# Editing a nanobody against Weissella YdaF

The target is the YdaF protein from Weissella.

Target sequence: MGELKTRLANLTQFESERLVMRHAVETDAADMYELFHDPEVTRWIHVPVPESVAETLEYSIRRYHLADPLGKYVLIEKASGKMIGSIDIRLTEKNASAETGYVLNHDYWGAGYMTEALKAVIRVGFEQLGLHRIESYHAPANAASGRVMQRAGMTYEGRLRDYERLPNGTFVDSNVYSILKTEYDH

Starting nanobody, numbered sequentially: QVQLVESGGGLVQPGGSLRLSCAASGFLLDDHRMYWVRQAPGKGPEWLSHMSPDGSNKKYTDSVKGRFTISRDNAKNTLYLQMNSLKPDDTAVYYCVAKGYIPIGTAYWGQGTQVTVSS

This is the structural model for those sequences.
């Protein structure tokens, strides 16, 4: 196991002002179901819309989060204890880099939570993991996601044409943002 | 490597039947919601049916309800579409699609199999 992967495995929890980022537990199932059962949330995310809490518990929690927790975190609002989103860190160890993706409960949009969580990932990625580069992608039409990346201090790199094929067969572009360690240190 | 391979397409007369297969490799079928999608000449893709990972929940678009049946065999890591009472309007390339319960990520697509319904 490389040093980056070992450091990520040891990063079981981290925090921001209002959020705890931790690995999922089975009791998150109801909140996670609520998160993904909302069509506004799934509009830009290609996760299947769950049809029950039991489906979420088995396939999103047990078989995904619990089966391989590395770099996978849920967002817990400190004030309520509610799971309101998720964020992940996916390593490319040879490049000392990571991709991050995220999702937030619709009722919590517009209050800076996602920017706060992304900034926390950037901080631990550079300060604790020793990454050189962190990147994230969004659909061009999902302008709100692009604004989150800008507010977190990331730089727009370009629009990747026909980067993703949707289940309905449509090809769509993807915008790329990134931040470098040297930019973070300034 | 993740791969989906469709088979079982062909030429069939109106009112006939075909059974499509989709063999998955590189991932477990029982971890994914599976879809059948078709694309007719000159048209956009059309969602037909999907099935929950354990097979307990199935849904169909109205135009195929009662004629098409989605099913799976987890031991063979294979998805099926039984197509009965075929019509000329069913002529299309049929795709198998798999989507995992990952907040980000790309759906996996097969190469497609041609179904032609013509007398």
């Amino acid at each position: 196991m490389g040093e980056l992967k070992t450091r990520l495995a040891n990063l079981t929890q981290f925090e921001s002002e209002r959020l705890v980022m931790r690995h999922a537990v089975e009791t998150d199932a109801a909140d996670m179901y609520e998160l993904f059962h909302d069509p506004e949330v799934t509009r830009w995310i290609h996760v299947p819309v769950p049809e029950s809490v039991a489906e979420t518990l088995e396939y999103s929690i047990r078989r995904y989060h619990l089966a391989d927790p590395l770099g996978k975190y849920v967002l817990i609002e400190k004030a309520s204890g509610k799971m309101i989103g998720s964020i992940d860190i996916r390593l490319t160890e040879k490049n000392a880099s990571a991709e991050t993706g995220y999702v937030l409960n619709h009722d919590y949009w517009g209050a800076g939570y996602m920017t706060e969580a992304l900034k926390a990932v950037i901080r631990v990625g550079f300060e604790q993991l020793g990454l050189h580069r962190i990147e994230s992608y969004h659909a061009p039409a999902n302008a709100a996601s692009g604004r989150v990346m800008q507010r977190a201090g990331m730089t727009y790199e370009g629009r990747l044409r026909d980067y993703e094929r949707l289940p309905n067969g449509t090809f769509v572009d993807s915008n790329v943002y990134s931040i470098l360690k040297t930019e973070y240190d300034h | 490597q993740v791969q989906l391979v469709e088979s079982g397409g062909g030429l069939v007369q109106p009112g006939g039947s075909l059974r499509l297969s989709c063999a998955a490799s590189g991932f477990l079928l029982d971890d994914h919601r599976m879809y059948w999608v078709r694309q007719a000449p000159g048209k956009g893709p059309e969602w037909l049916s999907h099935m929950s990972p354990d097979g307990s929940n199935k849904k169909y678009t109205d135009s195929v309800k009662g004629r098409f049946t989605i099913s799976r065999d987890n031991a063979k890591n294979t998805l099926y579409l039984q197509m009965n009472s075929l019509k000329p309007d069913d002529t299309a390339v049929y795709y198998c699609v798999a989507k995992g319960y990952i907040p980000i990520g790309t759906a996996y697509w097969g190469q497609g199999t041609q179904v032609t319904v013509s007398s």

All structures and changes in binding come from computation, not measurement.

## Trial 1: Gly100Ser and Ile102Arg

In the binder's CDR3, Gly100 grazes target Val47 and Pro48, and Ile102 rests against target Tyr64. Gly100Ser with Ile102Arg makes for a better predicted binder, which becomes the parent sequence. Ser100 adds a faint contact with target His46, while Arg102 stays on Tyr64. Arginine can pair favorably with aromatic rings, but neither edit is isolated here.

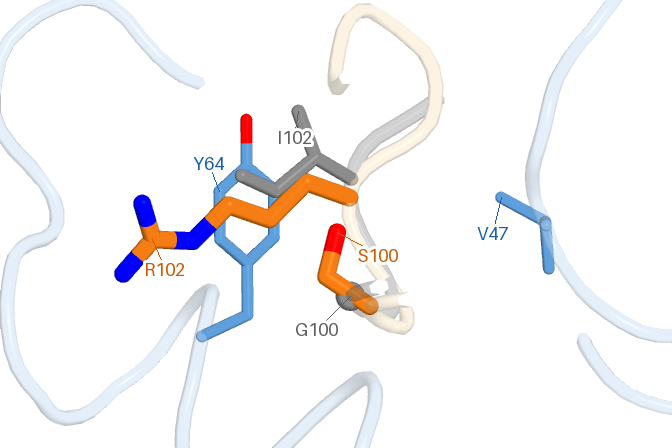
Ile102Arg and Gly100Ser near target Val47 and Tyr64, with old side chains gray, new ones orange and target residues blue. Only one of the repeated predictions is pictured each time, with dashes for its possible hydrogen bonds; the discussion ignores those that don't recur across predictions.

## Trial 2: Asp31Asn

Asp31 in CDR1 now only brushes target Tyr59 and Arg63. Under Asp31Asn, predicted interaction is essentially unaffected, so the parent sequence stays. Asn31 hydrogen-bonds to Arg63, suggesting that a neutral amide serves about as well as a negative charge.

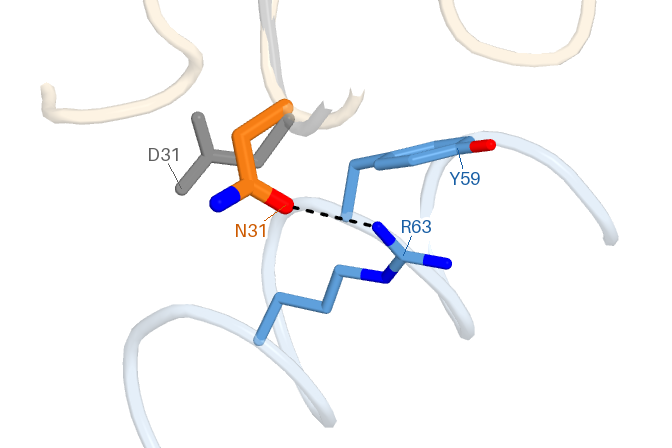
Asp31Asn beside target Tyr59 and Arg63.

## Trial 3: Pro103Leu

Pro103 in CDR3 contacts target Phe36, Val47 and Tyr64. Given Pro103Leu, the variant is expected to surpass the parent sequence in binding, and replaces it. Leu103 reaches the target's strand residues Asp88, Gly101, Tyr102 and Val103, and its backbone hydrogen-bonds to target Tyr64. Leucine probably fills this site more fully, while also freeing a backbone NH that proline lacks.

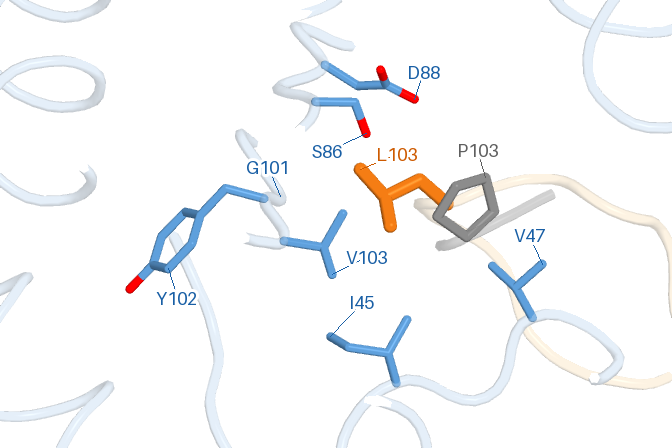
Pro103Leu among target Ile45, Val47, Ser86, Asp88, Gly101, Tyr102 and Val103.

## Trial 4: Tyr101Met and Ile104Thr

In CDR3, Tyr101 contacts target Val47, Pro48 and Tyr59 and hydrogen-bonds to target Glu55. Ile104 lies across target Asp88, Arg90 and residues 99 to 101. Introducing Tyr101Met and Ile104Thr is predicted to lower binding sharply, and both are dropped. The variant cannot be placed reliably on the target. Losing an aromatic ring, a hydrophobic strand contact, or both could be responsible.

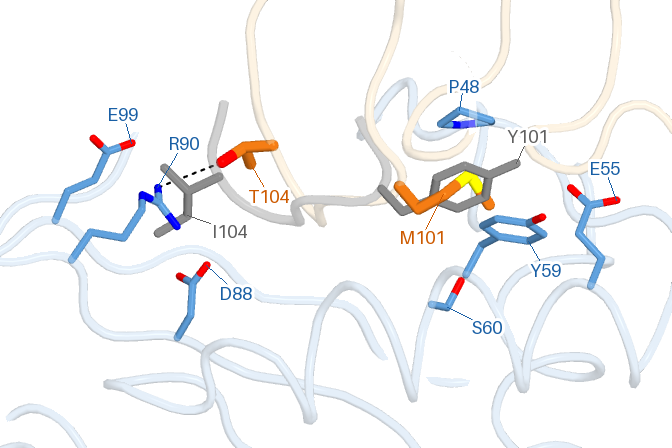
Tyr101Met and Ile104Thr with target Pro48, Glu55, Tyr59, Ser60, Asp88, Arg90 and Glu99.

## Trial 5: Asp31Asn and Arg33Phe

In CDR1, Asp31 touches target Arg63. Arg33 contacts target Pro48, hydrogen-bonds to the target's Val49 backbone and forms a salt bridge with its Glu55. For Asp31Asn with Arg33Phe, the predicted effect on binding is favorable, and both enter the parent sequence.

Asn31 stays against Arg63, while Phe33 settles on target Val47, Pro48 and Tyr59. Binder Ser52 gains a hydrogen bond to that tyrosine. Since Asp31Asn alone was neutral in an earlier background, the likelier explanation is that this nonpolar patch suits a ring better than a charge.

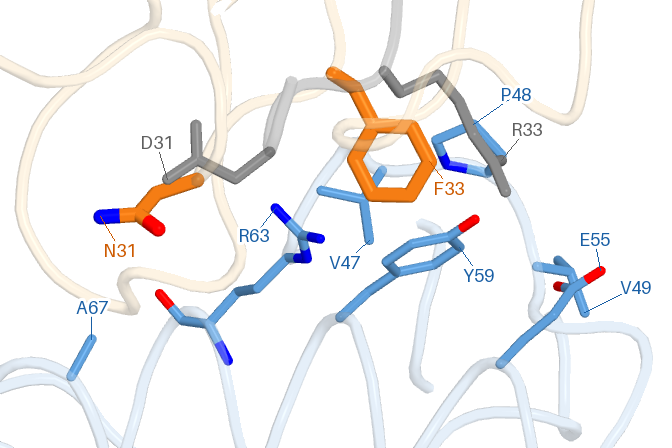
Arg33Phe and Asp31Asn near target Val47, Pro48, Glu55, Tyr59 and Arg63.

## Trial 6: Ser56Ala and Thr106Ser

Ser56 in CDR2 hydrogen-bonds to target Tyr59, and Thr106 in CDR3 touches target Glu164. Together, Ser56Ala and Thr106Ser make for a better binder in the prediction and are carried forward. Ala56 only skims Tyr59, Ser106 keeps Glu164, and binder Asn57 loses a hydrogen bond to target Glu55. These contacts do not explain the gain.

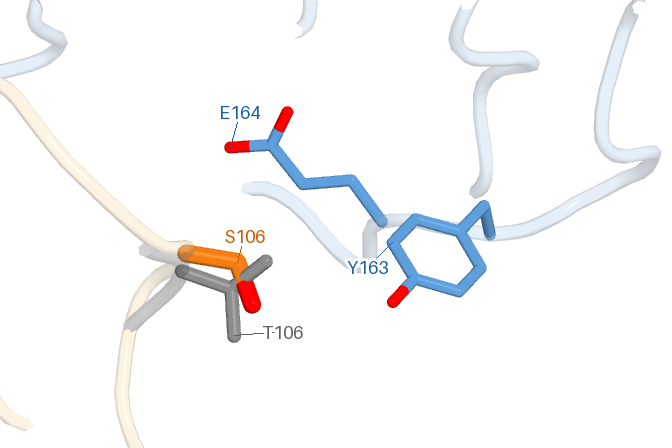
Thr106Ser beside target Tyr163 and Glu164.

## Trial 7: Ser100Gly and Ile104Phe

In CDR3, Ser100 lightly touches target Val47 and Tyr64, while Ile104 covers target residues 88 to 90, Glu99 and Thr100. With Ser100Gly and Ile104Phe, modelled interaction is strongly disfavored, and the parent sequence stands. Phe104 keeps most of those neighbors, but binder Phe33 loses target Val47 and Tyr59. A bulkier ring or a more flexible glycine may shift the binder's seating.

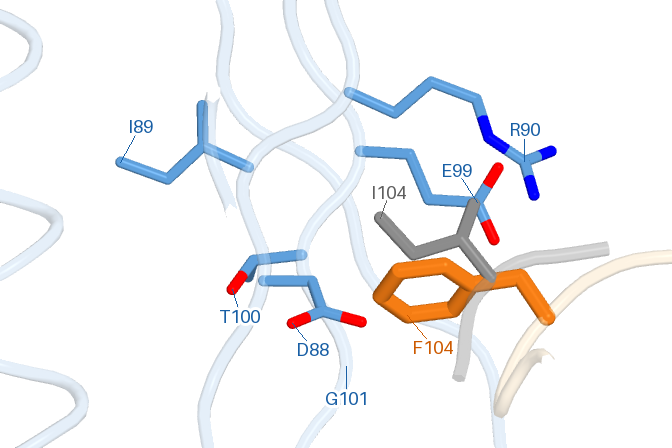
Ile104Phe against target Asp88, Ile89, Arg90, Glu99, Thr100 and Gly101.

## Trial 8: Asn31Arg and Asn57Leu

Asn31 in CDR1 contacts target Arg63, and Asn57 in CDR2 hydrogen-bonds to target Tyr59. Given Asn31Arg and Asn57Leu, the variant is expected to roughly equal the parent sequence, which is retained. Arg31 moves to target Ala67, and Leu57 lies against target Glu55 and Tyr59. Both positions may be tolerant, or the two effects may cancel.

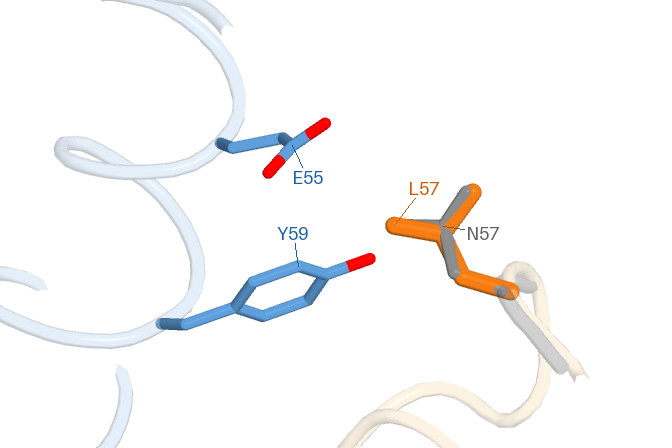
Asn57Leu beside target Glu55 and Tyr59.

## Trial 9: Tyr101Ile and Ile104Pro

Binder Tyr101 now sits among target Phe36, Ile45, Val47, Tyr59, Ser60 and Tyr64, while binder Ile104 covers the strands around target Arg90. Introducing Tyr101Ile and Ile104Pro should greatly lower predicted binding, so neither is kept.

Ile101 retains only Phe36, Ser60 and Tyr64. Pro104 makes a backbone hydrogen bond to Arg90 and touches target Tyr137, but gives up the wider strand contact. Binder Leu103 also loses its backbone bond to target Asp88. The pocket is probably underfilled, the loop distorted, or both.

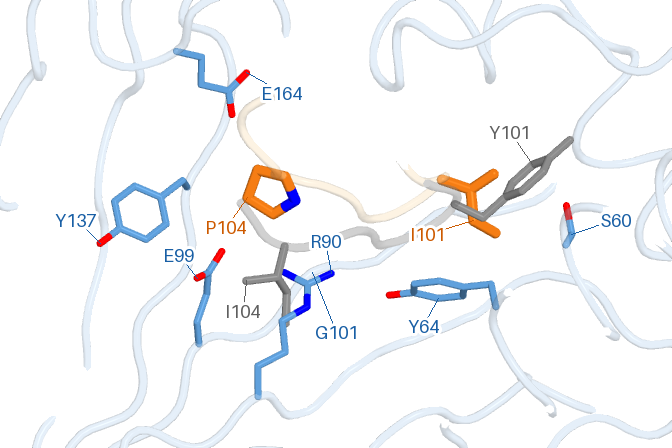
Tyr101Ile and Ile104Pro with target Ser60, Tyr64, Arg90, Glu99 and Tyr137.

## Trial 10: Ser100Phe

Ser100 in CDR3 makes only glancing contact with target Val47 and Tyr64. The predicted effect of Ser100Phe on binding is strongly unfavorable, and it is discarded. Phe100 presses against Tyr64, but binder Tyr101 loses target Tyr59, binder Phe33 loses target Val47, and binder Lys99 loses its hydrogen bond to the target's Ile45 backbone. The ring seems to gain its contact by displacing more useful ones.

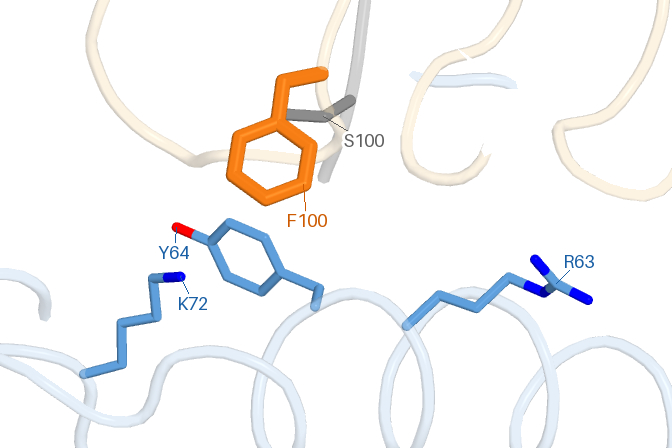
Ser100Phe near target Arg63, Tyr64 and Lys72.

## Trial 11: Phe33Arg and Tyr101Pro

Binder Phe33 and Tyr101 share target Val47 and Tyr59, with Tyr101 extending to target Phe36 and Tyr64. Phe33Arg with Tyr101Pro makes for a far worse predicted binder, and the parent sequence remains. No trustworthy bound arrangement emerges. The pair strips two rings from one hydrophobic patch, and proline may also bend CDR3 unsuitably.

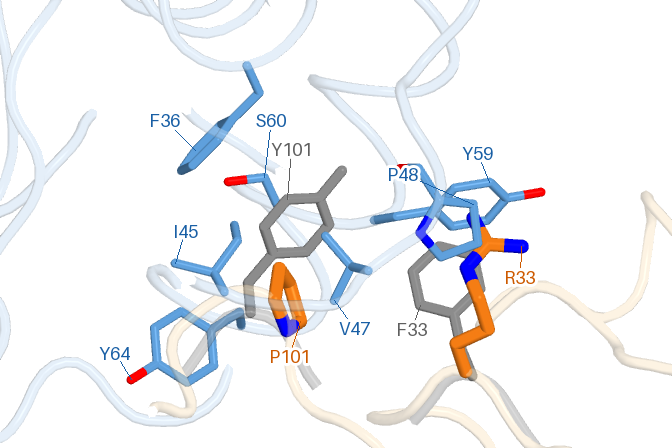
Tyr101Pro and Phe33Arg laid onto the parent pose, with target Phe36, Ile45, Val47, Pro48, Tyr59 and Tyr64.

## Trial 12: Leu103Phe and Ile104Met

In CDR3, Leu103 contacts target Ile45, Ser86, Asp88 and residues 101 to 103, with a backbone hydrogen bond to Asp88. Ile104 lies alongside, over target Arg90 and Glu99. Under Leu103Phe and Ile104Met, computed interaction is heavily disfavored, and both are set aside. Phe103 adds target Phe36 but loses the backbone bond, while Met104 leaves its site for target Tyr137. Hydrophobicity alone seems insufficient here, and shape probably matters.

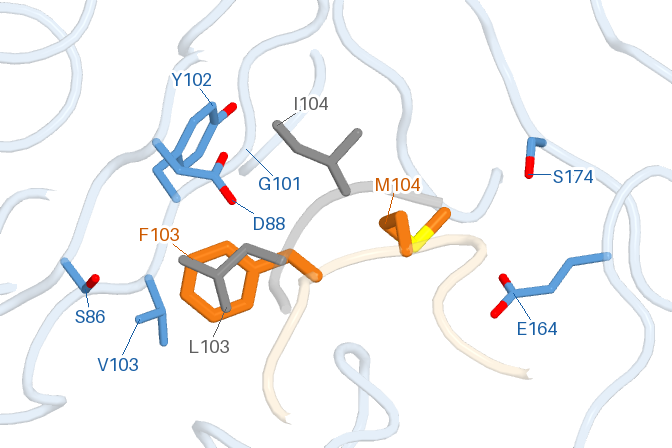
Leu103Phe and Ile104Met with target Ser86, Asp88, Gly101, Tyr102, Val103 and Glu164.

## Trial 13: Ala107Tyr

Ala107 in CDR3 rests against Pro167 in a target loop. Given Ala107Tyr, the variant is expected to bind far less well than the parent sequence and is not kept. Its position on the target is too uncertain to assign contacts. There is plausibly room for a methyl group here but not a tyrosine ring.

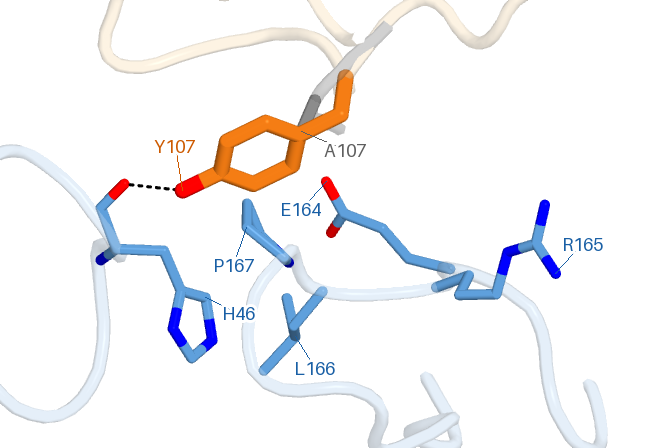
Ala107Tyr near target His46, Glu164, Arg165, Leu166 and Pro167.

## Trial 14: Asn31Thr and Ser52Asp

Asn31 in CDR1 touches target Arg63, while Ser52 in CDR2 contacts and hydrogen-bonds to target Tyr59. Introducing Asn31Thr and Ser52Asp is predicted to reduce binding substantially, and both are dropped. Thr31 only grazes Arg63. Asp52 loses the hydrogen bond and brings a negative charge close to target Glu55. Repulsion is a plausible cause, although the threonine may contribute.

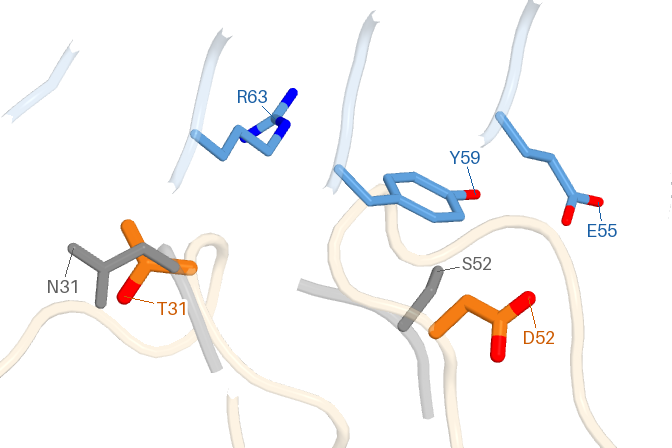
Ser52Asp and Asn31Thr beside target Glu55, Tyr59 and Arg63.

## Trial 15: Arg102Val

Arg102 in CDR3 lies against target Tyr64. The predicted effect of Arg102Val on binding is unfavorable, so arginine stays. Val102 touches both Tyr64 and target Arg90, but binder Leu103 loses its backbone bond to target Asp88. Together with the earlier move away from isoleucine, this suggests that a long, flexible side chain suits the position better than a beta-branched one.

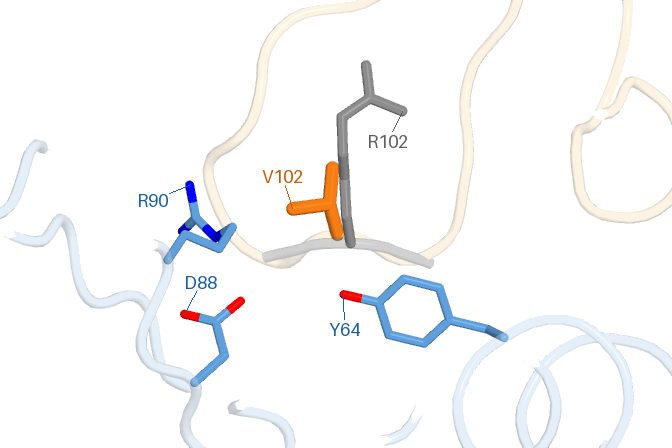
Arg102Val near target Tyr64, Asp88 and Arg90.

## Trial 16: Asp54Asn and Tyr101His

Asp54 in CDR2 hydrogen-bonds to target Tyr59 and sits near the like-charged target Glu58. Binder Tyr101 fills the pocket lined by target Phe36, Ile45, Val47 and Tyr64. Asp54Asn with Tyr101His makes for a much worse modelled binder and is not adopted. Asn54 keeps its hydrogen bond and removes the charge conflict, but His101 no longer reaches Phe36 or Ile45. The smaller, more polar ring is a likely cost, though it is not tested alone.

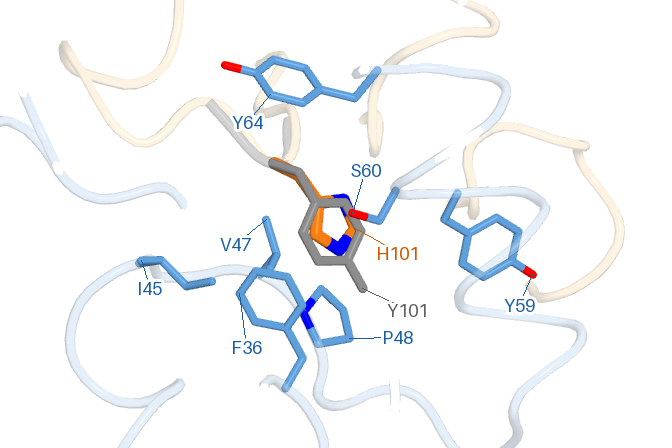
Tyr101His among target Phe36, Ile45, Val47, Pro48, Tyr59, Ser60 and Tyr64.

## Trial 17: Asp54Asn and Leu103Val

Binder Asp54 bonds to target Tyr59 near Glu58, and binder Leu103 spans target Ile45, Ser86, Asp88 and residues 101 to 103. Under Asp54Asn and Leu103Val, predicted interaction is strongly disfavored, leaving the parent sequence in place.

Asn54 again keeps its bond. Val103 in the binder loses target Ser86 and Asp88, and binder Ile104 comes away from target residues 88 to 90. Valine may be too short to seat the loop. However, Asp54Asn appears in two weaker variants and cannot be assumed harmless.

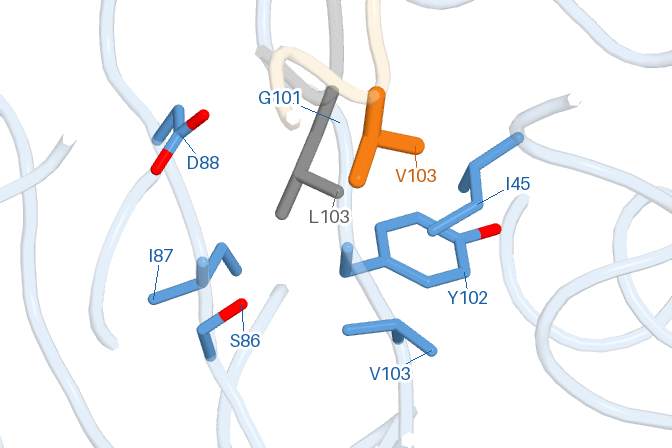
Leu103Val among target Ile45, Ser86, Asp88, Gly101, Tyr102 and Val103.

## The final design

The best design overall comes from trial 6 and carries Asp31Asn, Arg33Phe, Ser56Ala, Gly100Ser, Ile102Arg, Pro103Leu and Thr106Ser. It is predicted to bind far better than the starting nanobody, with a confidently modelled interface.

Final sequence: QVQLVESGGGLVQPGGSLRLSCAASGFLLDNHFMYWVRQAPGKGPEWLSHMSPDGANKKYTDSVKGRFTISRDNAKNTLYLQMNSLKPDDTAVYYCVAKSYRLIGSAYWGQGTQVTVSS

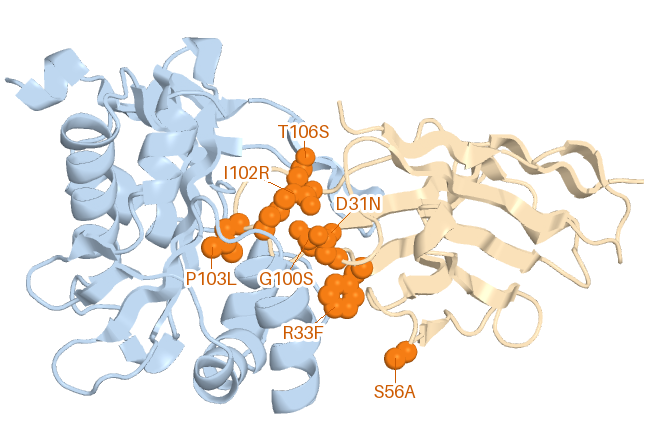
The final complex, with the target pale blue, the binder pale orange and side chains that differ from the start as orange spheres.

## What this target wants from a binder

The predictions favor aromatic rings at binder positions 33 and 101, covering the target's hydrophobic patch around Val47 and Tyr59. They favor Leu103 and Ile104 against the target's strands near Asp88 and Arg90. Every variant replacing Tyr101, Leu103 or Ile104 has much weaker predicted binding, although each carries a second edit.

Around this core, the predictions prefer arginine at binder position 102 against target Tyr64, small side chains at 100 and 107, and a neutral hydrogen-bonding residue at 52 beside target Tyr59. Binder positions 31 and 57 appear more forgiving. The changes to avoid are bulky rings at 100 or 107, a smaller side chain at 101, reshaping of the 103 and 104 pair, and probably a negative charge at 52 facing target Glu55.